Side-chain edits in a nanobody against a FeoA domain protein

The starting design is a 122-residue nanobody that rests all three of its binding loops, the CDRs, against a FeoA domain protein from Chloracidobacterium. Its structures and every change in binding described here are computed estimates, untested by experiment.

Target sequence: MKRWLAALRPSSATSATPQTLADVPAGERVRVRRLLDMDGAETLRERGLCETSEVRVIADGDPLVCSVLGVRMTLNRHTAQGILVERLP

Starting nanobody: QVQLQESGGGLVQPGGSLRLSCSASGSFRFILLGGWYRQALGKQRELVANIGSGGSTNYIDSVKGRFTISRDNAKNMVYLQMNSLKPEDTAVYFCNAVVLRPDSDWDYEKYWGQGTQVTVSS

The predicted pose of the binder on its target:
Amino acid sequence: MKRWLAALRPSSATSATPQTLADVPAGERVRVRRLLDMDGAETLRERGLCETSEVRVIADGDPLVCSVLGVRMTLNRHTAQGILVERLP
Amino acid sequence: QVQLQESGGGLVQPGGSLRLSCSASGSFRFILLGGWYRQALGKQRELVANIGSGGSTNYIDSVKGRFTISRDNAKNMVYLQMNSLKPEDTAVYFCNAVVLRPDSDWDYEKYWGQGTQVTVSS
């Protein structure tokens, strides 16, 4: 039986492709990573769109419709462009 | 340091067209969100159009159907094609870019250009 030492990978590396919520196709799940400095960011956090939140895009038109913890909300496209997200598998 | 350089402004007759260009240079990964804002004399600066890294666009109502925002990611360029120009489009147009910092997926910075004058007058 062979014994192997696993090489440590650098912990700082990431393969995430950052994008705005407005760029996410309908049906996809994402995680909120940043709310860009914009009017109404605190209101979005109070509605459940805060950093680390998992979001599913329901309709990717104008307005964008998404689901956060099973609750639907609508966002205009300008607002969705202020939400930086990471795609989920 | 990132610099934004606008070009393409000028004087044009009503109904005419102009194409604004914004070139981003310096130390950054890419433009996350590119945009054009305008400020008419005596008015507050207002959004005109934004474009996201995946090509999503947003326009204010007064320019829909007349203006087209686009981007060239390889050249770090953002463009505003302005057709059917009206006197009320007269303003200084500013490029804005939200860019990702080097070596980061999630840290961003915002930059503004110096502005380019667009004048629509007979």

Numbering is sequential along each chain and follows no antibody scheme. CDR1 and CDR3, notably binder Leu32, Trp106 and Tyr108, cover a largely nonpolar patch around target Pro18, Leu36 and Leu84. Nearby, binder Asp107 forms a salt bridge with target Arg34. CDR2 meets a more polar surface made of target Asp23, Arg77, His78 and Gln81.

1. Could Asp105→Leu + Trp106→Asp weaken the interaction? Yes, weaker binding is predicted, and the starting sequence remains the working design. Asp105 only grazes target Pro18, but Trp106 spreads across target Pro18, Arg33, Arg34 and Leu84 through Glu86. The variant has no reliable bound pose. Trading a broad aromatic ring for a small charged group is the likelier cause, although the edits are not separated.

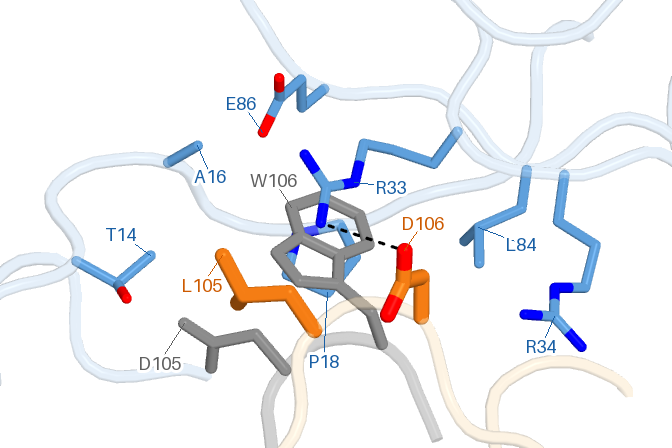
Asp105→Leu + Trp106→Asp, with old side chains gray, new ones orange, and target residues including Pro18, Arg33, Arg34 and Leu84 blue. Dashes in these pictures mark polar contacts in a single prediction; only those that persist from model to model count as bonds in the text.

2. Is Leu32→Gln + Lys110→Asn a better, worse or equivalent binder? Far worse, by prediction. In the working design, Leu32 nestles against target Gln19, Thr20, Leu36 and Leu84, while Lys110 hydrogen-bonds to the backbone of target Asp37. The variant cannot be placed with confidence. A polar amide may suit the target's leucines poorly, and the shorter asparagine may lack lysine's reach.

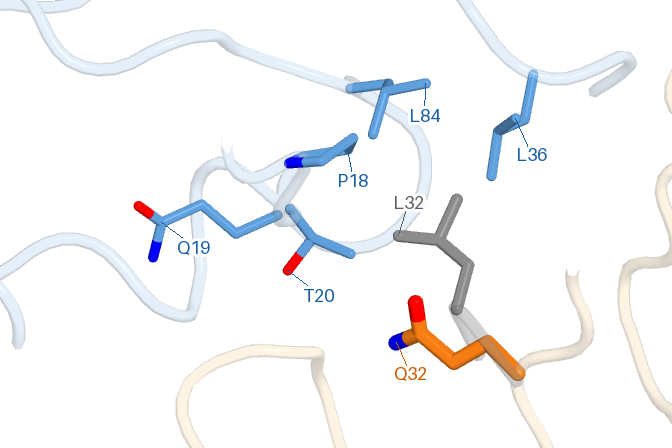
Leu32→Gln, laid onto the earlier pose beside target Gln19, Thr20, Leu36 and Leu84.

3. If we introduce Asn58→Ser, should the binder improve? Yes, improvement is expected, and this variant becomes the working design. Asn58 lies against target His78. Serine keeps that contact, adds target Arg77 and hydrogen-bonds to target Gln81, which also gains a bond from binder Ser56. The smaller hydroxyl side chain probably fits more snugly against this polar helix.

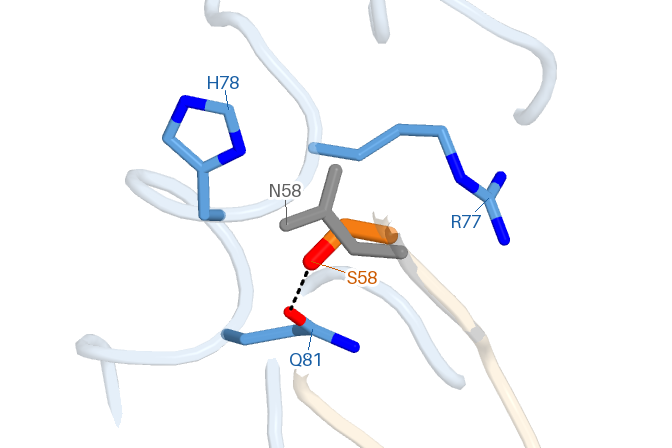
Asn58→Ser with target Arg77, His78 and Gln81.

4. Suppose Leu33→Ile + Ser53→Leu is introduced: what happens to binding? It is predicted to weaken, so neither edit is kept. Residue 33 exchanges its contact with target Gln81 for target Thr20 and Leu36. Ser53 hydrogen-bonds to target Asp23, whereas leucine merely brushes that residue and target Pro18. Binder Ser56 also loses its new bond to target Gln81. The thinner polar network plausibly explains the decline.

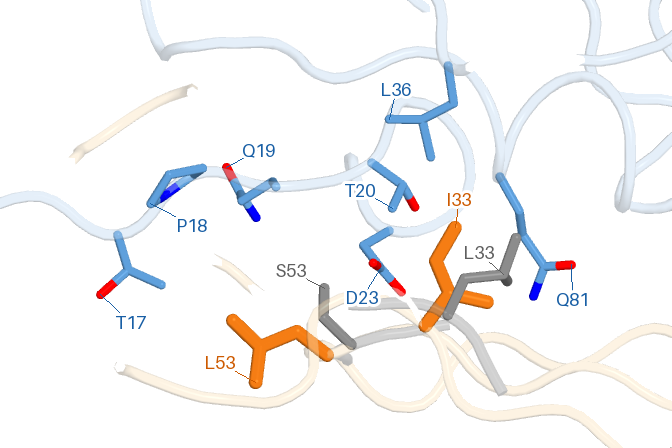
Leu33→Ile + Ser53→Leu with target Thr20, Asp23, Leu36 and Gln81.

5. How does Asn50→Gln + Gly54→Tyr alter recognition of the target? Predicted recognition improves, and both edits join the working design. Gln50 keeps a backbone hydrogen bond to target Gln81 and adds one through its longer side chain. Tyr54 retains glycine's backbone bond to target Asp23, lies along target Thr17, Gln19 and Asp23, and bonds to the Thr17 backbone. Binder Ser53 gains a bond to the backbone of target Pro18. Either edit, or both, could supply the benefit.

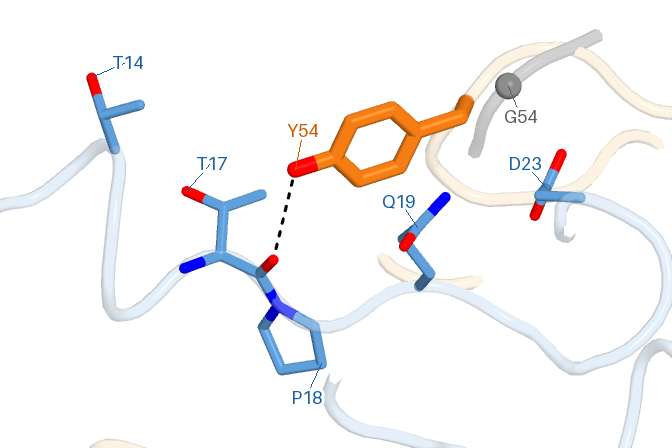
Gly54→Tyr with target Thr17, Pro18, Gln19 and Asp23.

6. Could Leu100→Phe weaken the interaction? Yes, the predicted loss is large, and leucine stays. Leu100 scarcely reaches target Pro18, while phenylalanine presses against target Pro18 and Leu84, and packing grows elsewhere too. However, binder Leu32 loses target Pro18, and binder Ser53 loses bonds to target Thr20 and Asp23. The ring may crowd its neighbours, but these mixed changes do not explain so steep a fall.

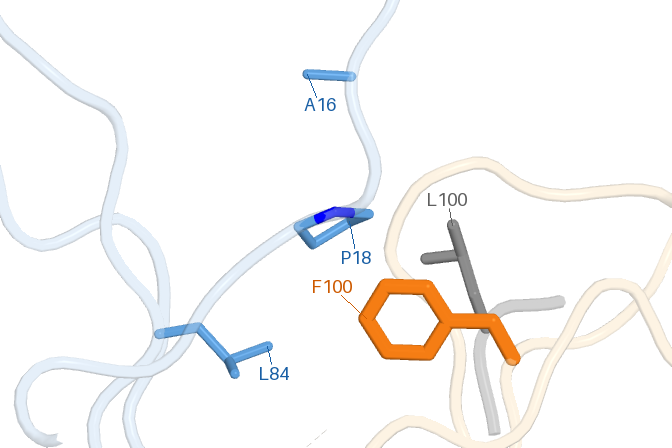
Leu100→Phe with target Ala16, Pro18 and Leu84.

7. Does Gly52→Phe + Tyr54→Leu give a better, worse or equivalent binder? A much worse one is predicted, and the pair is dropped. Gly52 sits just within reach of target Thr20, Asp23 and Gln81, where a phenyl ring may not fit. Leucine also lacks the hydroxyl that links Tyr54 to target Thr17. No dependable pose emerges, so both explanations are inferences.

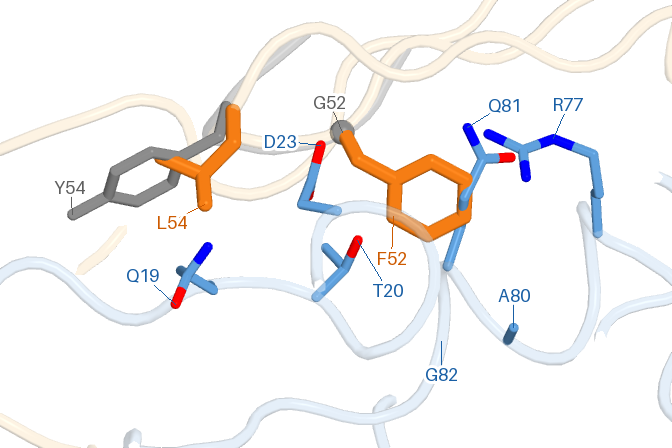
Gly52→Phe + Tyr54→Leu, laid onto the earlier pose beside target Gln19, Thr20, Asp23 and Gln81.

8. Should we expect Phe30→Leu + Lys110→Arg to improve the binder? No meaningful change is expected, and the working design stands. Leucine preserves phenylalanine's contact with target Thr17. Arginine turns a glancing contact with target Asp37 into a hydrogen bond to its backbone, while binder Ser53 loses bonds to target Thr20 and Asp23. Both edits conserve chemical character, and the gains and losses may cancel.

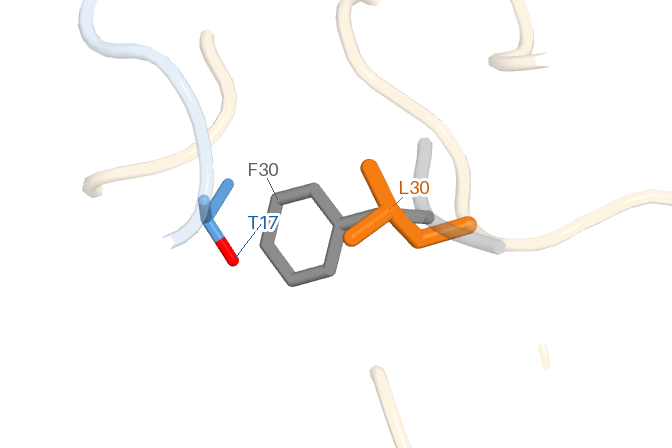
Phe30→Leu with target Thr17.

9. Suppose the binder carries Thr57→His + Leu100→Glu: how does binding respond? It is predicted to weaken sharply, and the variant is set aside. Residue 57 keeps its backbone bond to target Arg77, and residue 100 still skims target Pro18. Despite some new packing elsewhere, binder Leu32 loses target Pro18, and binder Trp106 loses packing against target Arg34 and Val85. A charge beside the nonpolar patch may be costly, though histidine could share the blame.

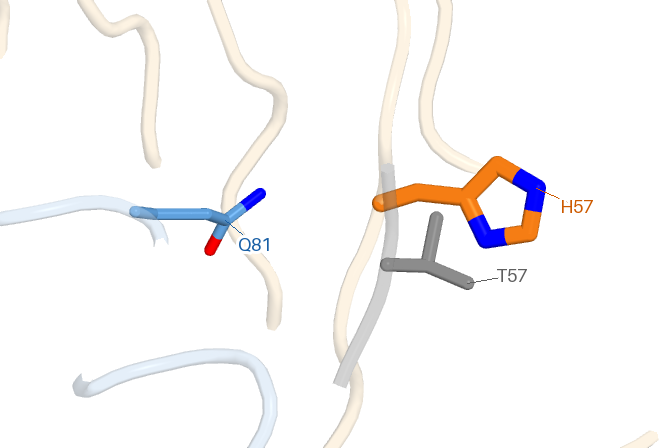
Thr57→His with target Gln81.

10. How does Arg29→Ile + Lys110→Arg affect recognition? Modelled recognition worsens, so neither edit carries forward. Residue 29 swaps faint contacts with target Ala13 and Ala16 for packing against target Trp4. Arg110, much like the lysine, only grazes the target around Asp37. Binder Ser53 loses its bond to target Thr20, and binder Trp106 its packing against target Arg34. Since Arg110 also appears in the neutral eighth variant, suspicion leans toward isoleucine.

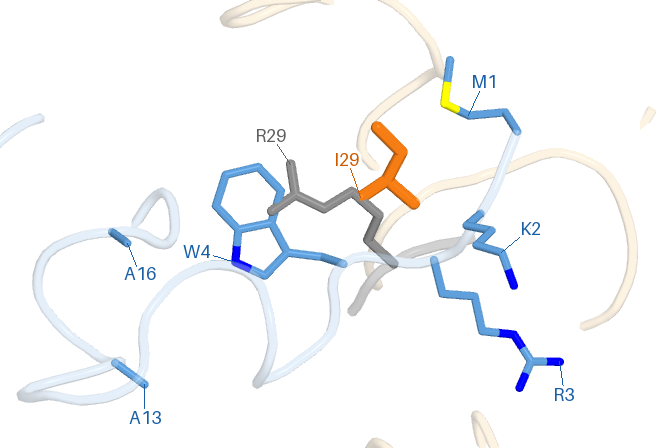
Arg29→Ile with target Trp4, Ala13 and Ala16.

11. Could Tyr54→Asn + Ser56→Leu weaken the interaction? Yes, a severe loss is predicted, and the working design is unchanged. Asn54 bonds to target Asp23 but gives up tyrosine's packing and its bond to target Thr17. Leu56 touches target Ala22 and Arg77 but cannot replace serine's side-chain bonds to target Asp23 and Gln81. Binder Gln50 and Ser53 lose bonds too, suggesting that the CDR2 contacts depend on one another.

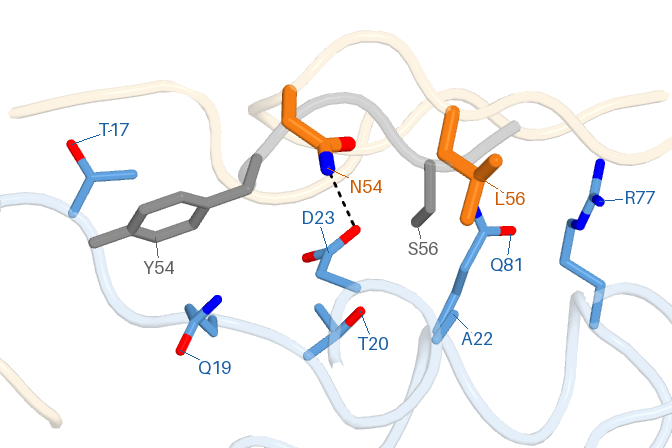
Tyr54→Asn + Ser56→Leu with target Thr17, Ala22, Asp23, Arg77 and Gln81.

12. Is the binder better, worse or equivalent with Ser58→Arg + Asp107→Gln? It is computed to be far worse, with no convincing pose, and the edits are discarded. Arginine puts bulk and positive charge where serine fits against target Arg77, His78 and Gln81. Neutral glutamine cannot maintain the salt bridge to target Arg34. Either change could be damaging.

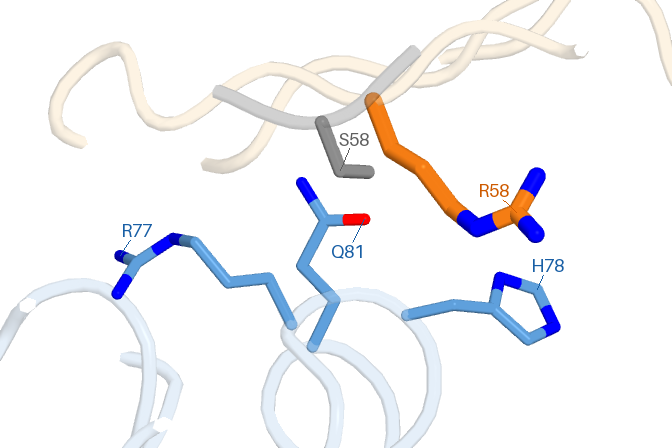
Ser58→Arg with target Arg77, His78 and Gln81.

13. If we introduce Gly52→Ser + Leu100→Pro, should the binder improve? Yes, a gain is expected, and both edits enter the working design. Where glycine hardly engages the target, Ser52 hydrogen-bonds to target Asp23. Pro100 gives up leucine's marginal touch and makes no lasting contact. Binder Gln50 gains a bond to target His78 and binder Phe30 reaches target Pro18, although binder Ser53 loses bonds. Serine's hydroxyl may be responsible, or proline may usefully stiffen CDR3.

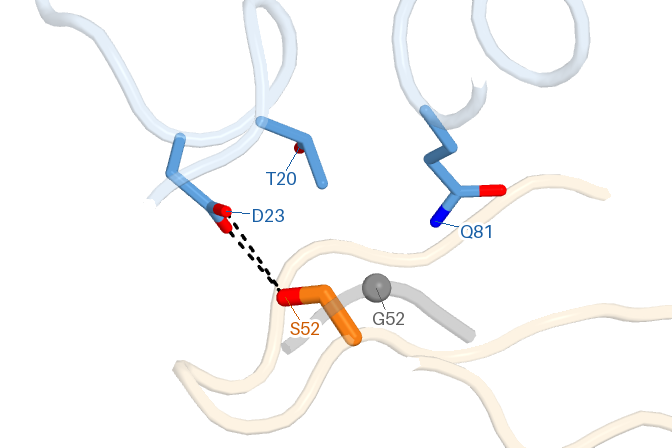
Gly52→Ser with target Thr20, Asp23 and Gln81.

14. Suppose we make Ser58→Glu + Tyr108→Val: what becomes of binding? It is predicted to fall steeply, so the pair is not kept. The edits remove serine's hydroxyl from target Gln81 and tyrosine's ring from target Leu36 and Leu84, and no trustworthy pose remains. Glutamate might seem a match for target Arg77, but any such attraction fails to rescue this variant.

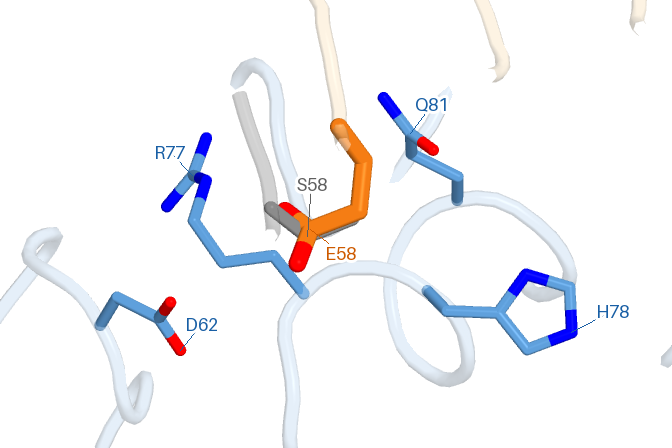
Ser58→Glu with target Asp62, Arg77, His78 and Gln81.

15. How does Tyr108→Asn alone alter recognition? Predicted recognition becomes far worse, and tyrosine stays. The nanobody again lacks a well-defined placement. This single edit shows that position 108 matters in itself, probably because a short polar amide cannot cover target Leu36 and Leu84 as an aromatic ring does.

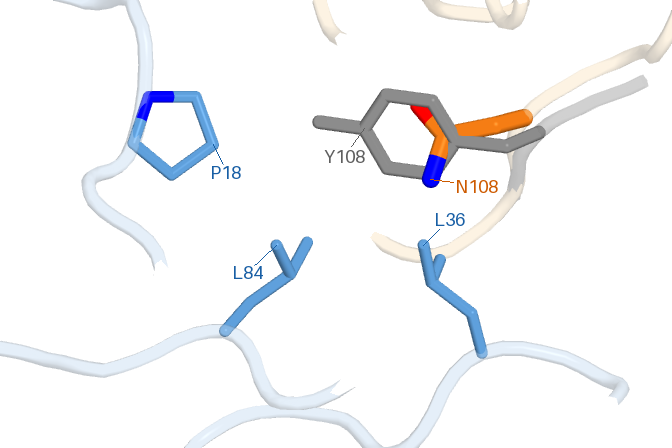
Tyr108→Asn, laid onto the earlier pose beside target Pro18, Leu36 and Leu84.

16. Could Phe30→Ile + Tyr108→Ser weaken the interaction? Yes, it is expected to weaken greatly, and the working design stands. Ile30 keeps target Thr17 but loses target Pro18. Ser108 loses target Leu84 and only brushes target Leu36, and the nanobody shifts position. Loss of the ring at 108 is again a plausible cause, though the edit at 30 may contribute.

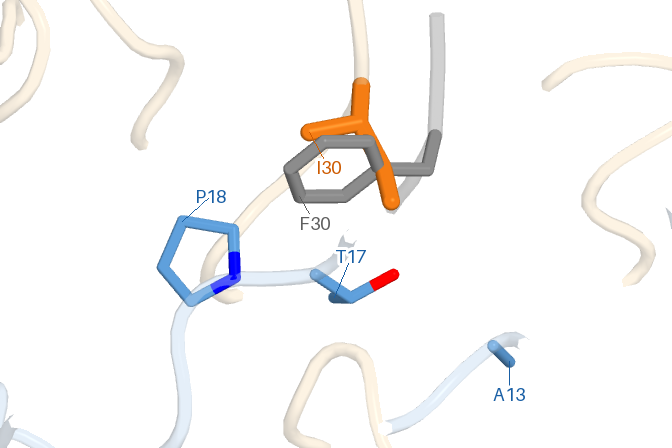
Phe30→Ile with target Ala13, Thr17 and Pro18.

The best design overall is variant 13, carrying Asn50→Gln + Gly52→Ser + Gly54→Tyr + Asn58→Ser + Leu100→Pro. Its interface is modelled with confidence, and it is predicted to bind far better than the start.

Final nanobody: QVQLQESGGGLVQPGGSLRLSCSASGSFRFILLGGWYRQALGKQRELVAQISSYGSTSYIDSVKGRFTISRDNAKNMVYLQMNSLKPEDTAVYFCNAVVPRPDSDWDYEKYWGQGTQVTVSS

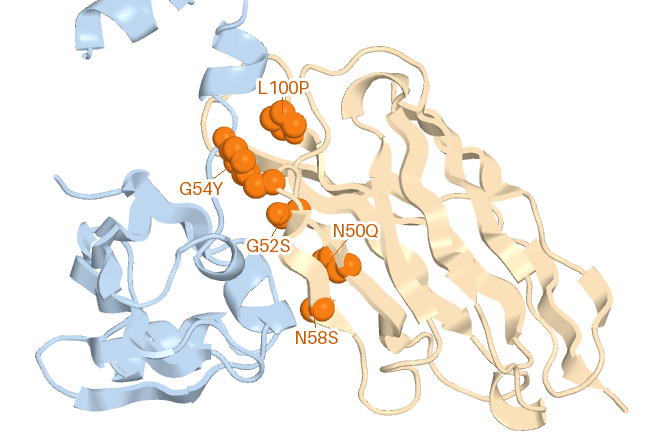
The final complex, with the target pale blue, the binder pale orange and side chains that differ from the start as orange spheres.

On the target's Pro18, Leu36 and Leu84 patch, the predictions favor broad nonpolar cover. The clearest case is binder Tyr108. Paired edits also support keeping binder Trp106 and Leu32, along with Asp107 opposite target Arg34. Against target Asp23, Arg77, His78 and Gln81, they favor a hydrogen-bonding CDR2, with small serines at 52, 53, 56 and 58, glutamine at 50, and a tyrosine at 54 that extends to target Thr17.

They disfavor bulky replacements for those serines and small or polar replacements for the aromatic anchors. At binder position 100, proline accompanies a gain, whereas phenylalanine and possibly glutamate are best avoided. As that phenylalanine shows, extra contact at one residue need not improve predicted binding as a whole.